Scientist: The nanobody covers a surface of helices, strands and a loop on a putative quinol monooxygenase from Pontibacter.

The target sequence is MLYIIGIIKIQSEAIETLLALFEPLVSATRLEPGCHRYEVHRTTSDPAVFIMMEEFQSEEDFQAHSQSEHFQKFASSIQPLLAEPLQIYITQQIF

The starting nanobody is DVQLVESGGGLVQPGGSLRLSCAASESIPDPNPMAWYRQGPGEQRELVAVILNIGFKIYADSVKGRFTISRDNAKNMVYLLMSNLRPEDTAVYYCNRWLYGPWGQGTQVTVSS

Computed backbone of the complex, before any changes:
């Protein structure tokens, strides 16, 4: 199981655009056979900061996700809207 | 503000090898993924490889097993080692933070006999 934490900070004027872009991304990603968890959380302190909580069966499944049409569409759409570079942590469960 | 400069391109024969370099003006934070992209003649820019950290890498299917992305944080460098090059690998290659712009000049790779 591959556990991923992603941190997205969007330009404040693009928050509504990002929310609209998440819907098709999340819907399509949850249909991927290797996807076990795919959630978007927004921080309570900063409405422009979003945390992705993802679980994939394997590294190969995450690679397939990253190459999918729904991910590529999301990626190209958010690239001009990011306020900061992405932060991505590969984690393992220890408790 | 990190500036990224690509180098190491050139003319090679099919089956040859090249190592591309990406020099950063300052240290790149470890959780910031780095990527190589390429754009062939008349084509859209496409993702080639991503390195999320030193132990995790993503490759496009077309280059898997032939290209290796690596990262030396002490030297502020990202590399793309290209092996068994094919004419289809001919492109301008760009280095960037994954999903983050703007784009540099790139470095031209031409695979031709």

Colleague: All structures and outcomes here are computed predictions, untested by experiment. Numbering runs sequentially along each chain, without an antibody scheme. Each round mutates the best nanobody so far, the parent sequence.

Scientist: In CDR2, Leu52 rests on target Ile88 and Ile90; in CDR3, Arg97 meets target Pro85. Is leucine 52 to serine, with arginine 97 to isoleucine, deleterious to binding?

Colleague: Yes, it is predicted to be severely deleterious. No reliable bound arrangement emerges. Serine may leave the greasy strand uncovered, but either mutation could be responsible.

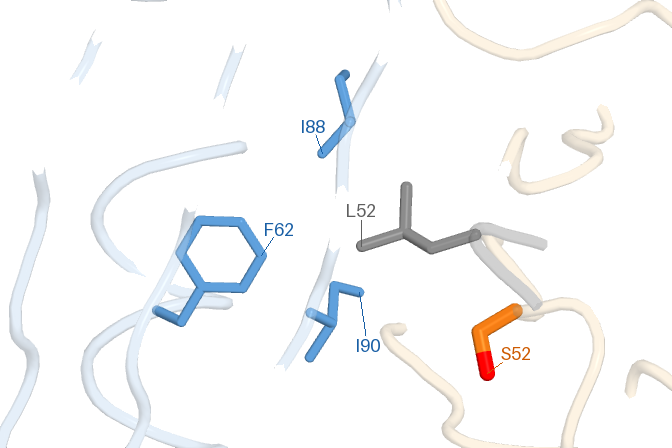
Leucine 52 to serine, with the old side chain gray, the new one orange, and target Phe62, Ile88 and Ile90 blue. The close-ups each come from a single predicted structure, whose polar contacts are dashed; the discussion ignores those that don't recur across predictions.

Scientist: CDR1's Pro33 touches target Leu86 and Ile88, and CDR3's Tyr100 covers target Leu82, Glu84 and Pro85. Should I expect proline 33 to leucine, with tyrosine 100 to phenylalanine, to boost binding?

Colleague: No, expect a steep decline. Phe100 keeps those loop contacts, but Leu33 loses target Leu86, and binder Leu52 loses target Ile88. That casts suspicion on replacing proline, without isolating it.

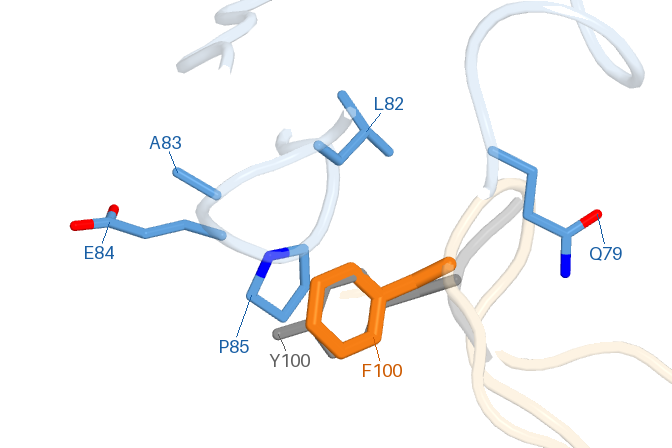
Tyrosine 100 to phenylalanine, beside target Leu82, Glu84 and Pro85.

Scientist: CDR3's Leu99 lies against target Ala75 and Leu86. Would leucine 99 to proline, with proline 33 to isoleucine at target Leu86 and Ile88, disrupt binding?

Colleague: Yes, predicted binding is badly disrupted. The nanobody cannot be placed with confidence. Adding or removing proline could reshape either loop.

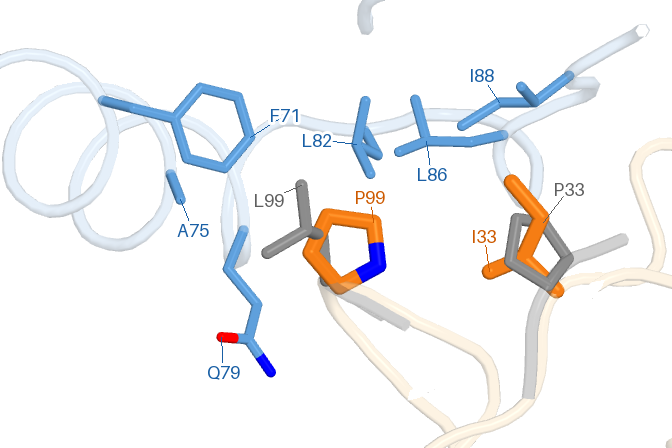
Leucine 99 to proline and proline 33 to isoleucine, overlaid on the parent's pose near target Ala75, Leu86 and Ile88.

Scientist: What's arginine 97 to phenylalanine, at the contact with target Pro85, likely to do to binding?

Colleague: Likely enhance it, by prediction, so this becomes the parent sequence. Phe97 keeps that contact, though binder Pro33 loses target Leu86. An aromatic face probably suits proline's nonpolar ring better than a flexible, charged chain does.

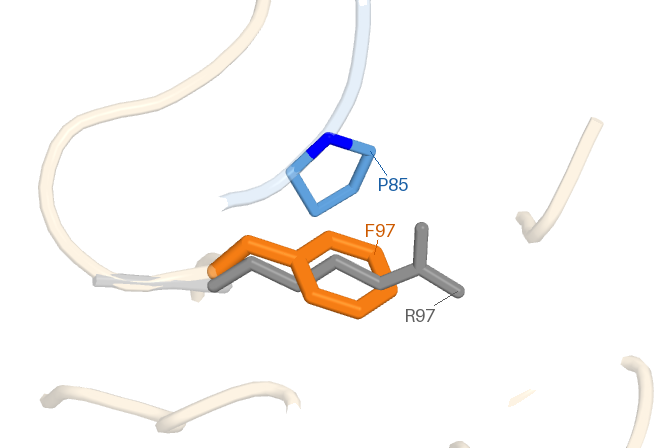
Arginine 97 to phenylalanine, beside target Pro85.

Scientist: CDR2's Ile58 now only grazes target Phe62, Gln63, Ser66 and Gln67, while Tyr100 still covers the target loop. Is isoleucine 58 to phenylalanine, with tyrosine 100 to lysine, deleterious?

Colleague: Yes, the prediction is deleterious. Phe58 settles against target Gln63 and Ser66, while Lys100 keeps target Glu84 and Pro85 but loses Leu82. Losing the ring may outweigh the added helix contact.

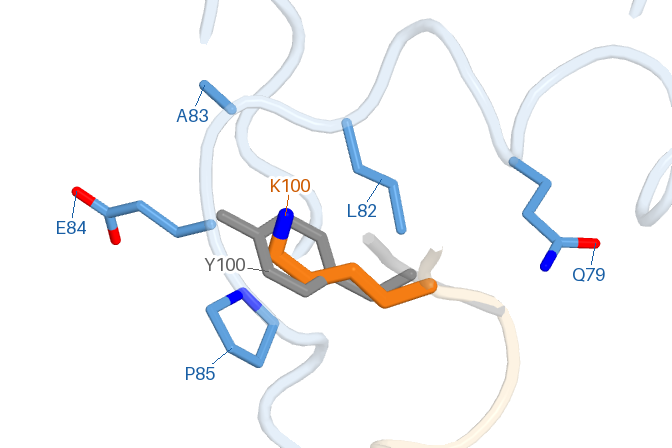
Tyrosine 100 to lysine, beside target Leu82, Glu84 and Pro85.

Scientist: CDR1's Pro31 touches target Gln87 and Tyr89 and shares a backbone hydrogen bond with target Ile88. Should I expect proline 31 to serine to boost binding?

Colleague: No, expect no change; the parent sequence stays. Ser31 gives up target Gln87 but keeps the other contacts, presumably because the backbone bond needs no particular side chain.

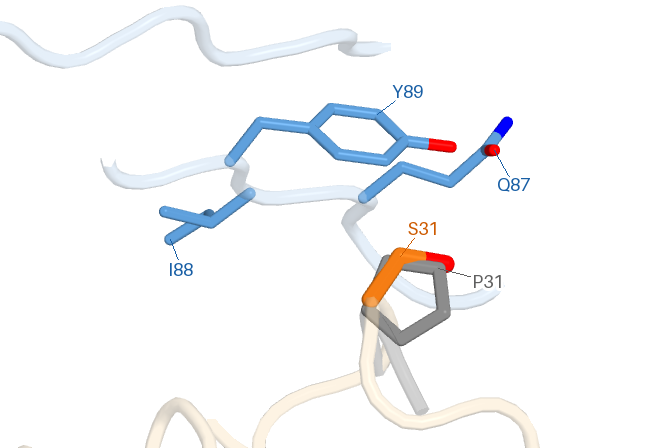
Proline 31 to serine, beside target Gln87, Ile88 and Tyr89.

Scientist: CDR3's Gly101 just brushes target Gln79. Would glycine 101 to serine, with proline 31 to serine again on the target strand, disrupt binding?

Colleague: No, it enhances predicted binding, and both mutations carry forward. Ser101 hydrogen-bonds to the backbone of target Gln79. Since Ser31 alone is neutral, that new bond is the likely source of the gain.

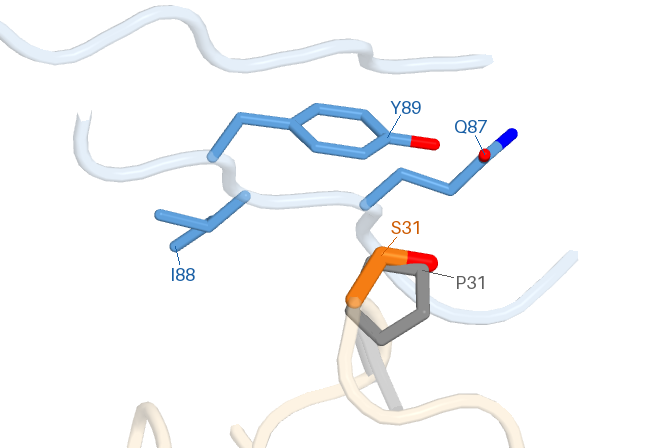
Proline 31 to serine, with target Gln87, Ile88 and Tyr89.

Scientist: Besides covering target Leu82, Glu84 and Pro85, Tyr100 now hydrogen-bonds through its backbone to target Gln79. What's tyrosine 100 to tryptophan likely to do?

Colleague: Likely nothing to predicted binding, so tyrosine stays. Trp100 keeps everything and adds target Ala83, suggesting that one ring already covers the useful surface.

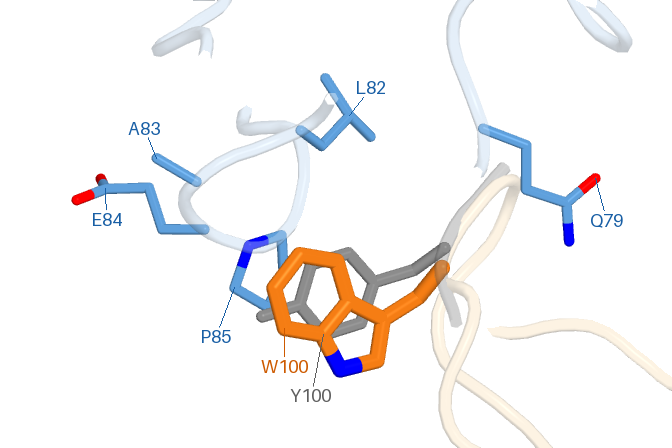
Tyrosine 100 to tryptophan, beside target Gln79, Leu82, Ala83, Glu84 and Pro85.

Scientist: CDR2's Phe56 sits against target Glu59, Phe62 and Ile90. Is phenylalanine 56 to leucine deleterious to binding?

Colleague: No, it is modelled as neutral, and is not kept. Leu56 reaches the same residues, so hydrophobic bulk may matter more here than aromaticity.

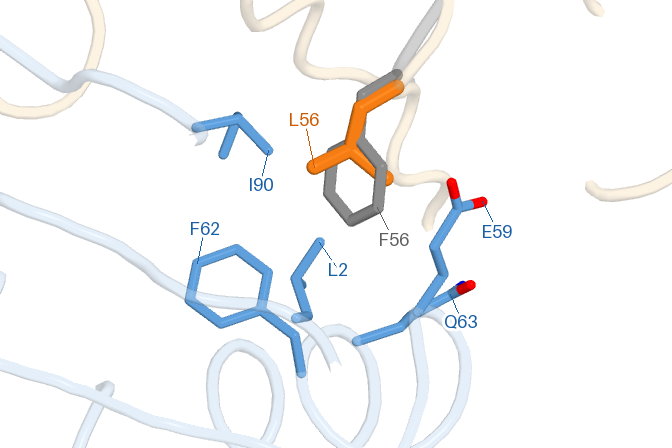
Phenylalanine 56 to leucine, beside target Glu59, Phe62 and Ile90.

Scientist: CDR2's Asn53 skims target Ile90, and Leu99 contacts target Ala75 and Leu86. Should I expect asparagine 53 to tyrosine, with leucine 99 to asparagine, to boost binding?

Colleague: No, expect a large decline. Tyr53 leans on target Ile90 and Asn99 keeps leucine's partners, so contacts alone don't explain this round. Burying a polar amide among nonpolar groups may be costly, though Tyr53 could contribute.

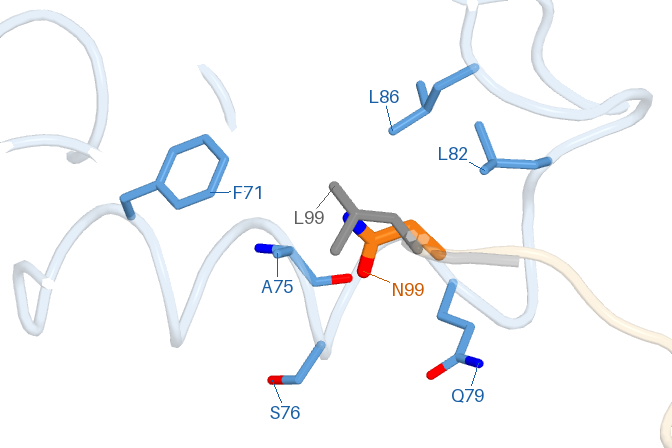
Leucine 99 to asparagine, among target Phe71, Ala75 and Leu86.

Scientist: CDR1's Asn32 hydrogen-bonds to the backbone of target Leu86, and Pro33 touches target Ile88. Would asparagine 32 to aspartate, with proline 33 to isoleucine, disrupt binding?

Colleague: Yes, modelled binding is heavily disrupted, leaving no trustworthy placement. Aspartate's charged side chain cannot donate a hydrogen bond, and isoleucine lacks proline's rigidity; either could matter.

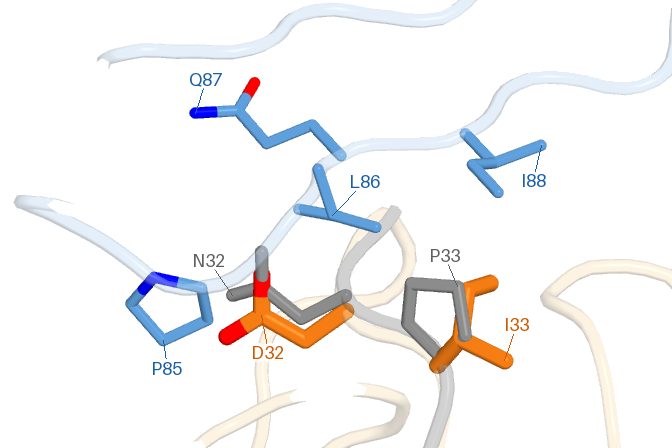
Proline 33 to isoleucine and asparagine 32 to aspartate, near target Leu86, Gln87 and Ile88.

Scientist: Phe56 still covers target Glu59, Phe62 and Ile90. What's phenylalanine 56 to glycine likely to do, together with asparagine 32 to aspartate at the bond to target Leu86?

Colleague: Likely diminish predicted binding greatly. Again no dependable complex appears. Glycine strips away the hydrophobic bulk that leucine preserves, a plausible cause, but aspartate's share is unresolved.

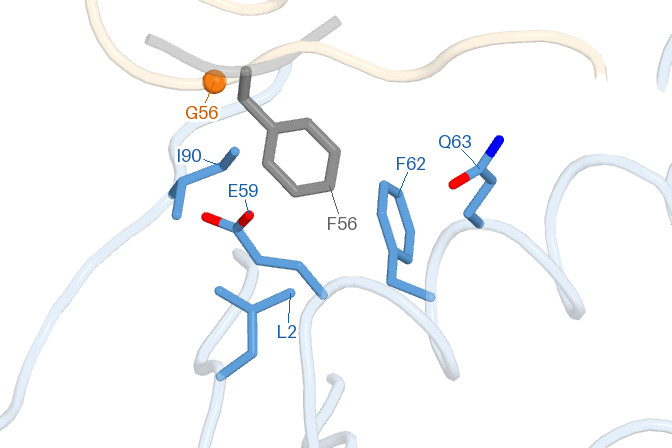
Phenylalanine 56 to glycine, beside target Glu59, Phe62 and Ile90.

Scientist: Ser31 bonds to target Ile88 and touches Tyr89 beside it, while Asn32 bonds to target Leu86. Is serine 31 to tyrosine, with asparagine 32 to phenylalanine, deleterious?

Colleague: No, it is predicted to be neutral, and the parent sequence stands. Tyr31 keeps serine's contacts and adds target Gln87; Phe32 lies on target Pro85 and Gln87. This packing may offset the hydrogen bonds lost from binder positions 32 and 101.

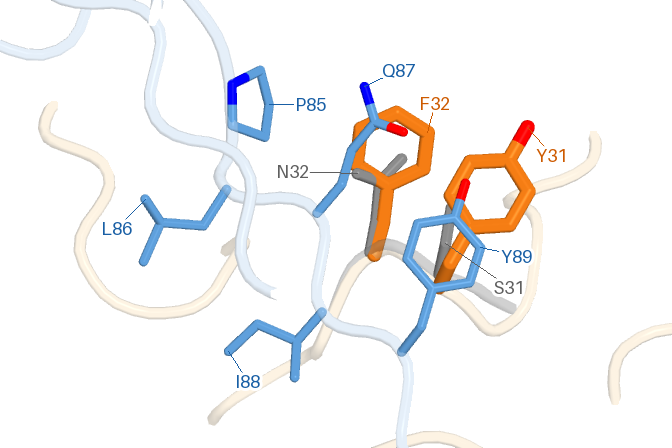
Serine 31 to tyrosine and asparagine 32 to phenylalanine, along target Pro85 through Tyr89.

Scientist: CDR2's Gly55 has no consistent contact, and Leu99 meets target Ala75 and Leu86. Should I expect glycine 55 to aspartate, with leucine 99 to isoleucine, to boost binding?

Colleague: Yes, a boost is predicted, and both join the parent sequence. Ile99 adds target Phe71, Ile78 and Gln79, while Asp55 scarcely reaches target Glu59. Binder Trp98 gains target Ser66, and binder Lys57 loses its backbone bond to target Gln63. Isoleucine's branching probably fits this hydrophobic patch better, though neither mutation is tested alone.

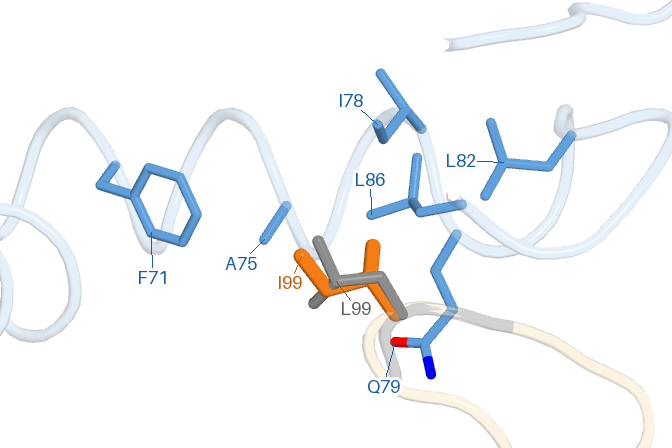
Leucine 99 to isoleucine, among target Phe71, Ala75, Ile78, Gln79 and Leu86.

Scientist: With Ile99 in that patch and Phe97 on target Pro85, would phenylalanine 97 to arginine, plus isoleucine 99 to leucine, disrupt binding?

Colleague: Yes, computed binding is sharply disrupted. Arg97 still meets target Pro85, but Leu99 retreats to target Ala75 and Leu86. Binder Trp98 and Trp103 lose target Ser66 and Gln79, respectively. Gains at binder Ser31, Leu52 and Lys57 apparently cannot compensate. Asp55 remains, so the drop points to CDR3 packing.

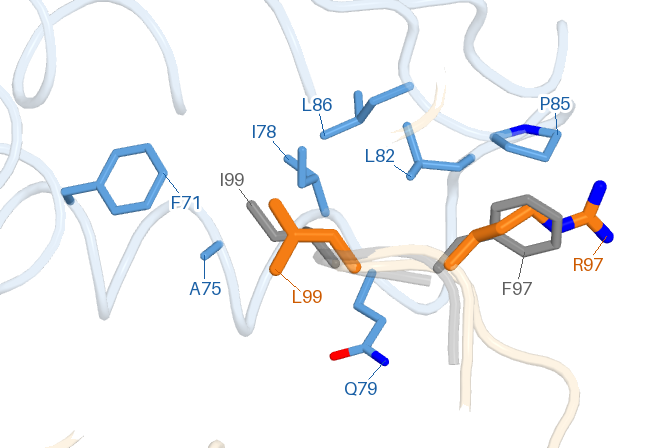
Isoleucine 99 to leucine and phenylalanine 97 to arginine, near target Phe71, Ala75, Pro85 and Leu86.

Scientist: What's asparagine 32 to serine, at the hydrogen bond to target Leu86, likely to do to binding?

Colleague: Likely nothing, according to the prediction, so asparagine stays. Ser32 preserves the bond, probably because its hydroxyl can also donate. Binder Ser31 gains a hydrogen bond to target Gln87, while binder Trp103 loses target Gln79.

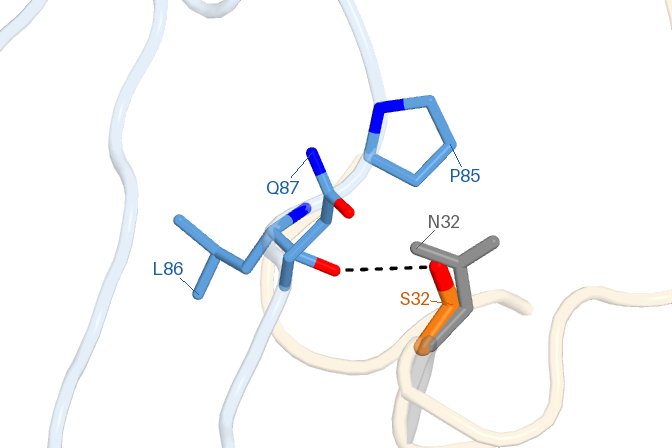
Asparagine 32 to serine, beside target Pro85, Leu86 and Gln87.

Scientist: Which design comes out best?

Colleague: The one carrying Ser31, Asp55, Phe97, Ile99 and Ser101, predicted to be far better than the start, with a confidently modelled interface.

Its sequence is DVQLVESGGGLVQPGGSLRLSCAASESIPDSNPMAWYRQGPGEQRELVAVILNIDFKIYADSVKGRFTISRDNAKNMVYLLMSNLRPEDTAVYYCNFWIYSPWGQGTQVTVSS

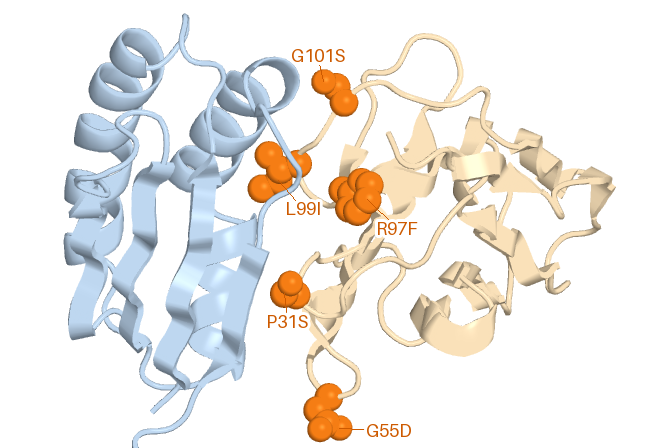
The final complex, with the target pale blue, the binder pale orange, and side chains that differ from the start as orange spheres.

Scientist: What does this target want from a binder?

Colleague: The predictions favor a hydrophobic CDR3: Phe97 on target Pro85, Trp98 against target Phe71 and Ile88, Ile99 between the target's helix and its Leu86, and tyrosine or tryptophan at 100 over the target loop. They also favor serine at 101, bonding to the backbone of target Gln79.

In CDR1, they favor Pro33 on target Ile88, while position 31 bonds through its backbone and tolerates varied side chains. Position 32 accepts a hydrogen-bond donor or, alongside Tyr31, phenylalanine. In CDR2, they favor keeping Leu52, with phenylalanine or leucine at 56.

They disfavor replacing Pro33, shrinking 52 to serine or 56 to glycine, and placing aspartate at 32, asparagine or proline at 99, or lysine at 100. Each of those warnings comes from paired mutations, so individual blame remains uncertain.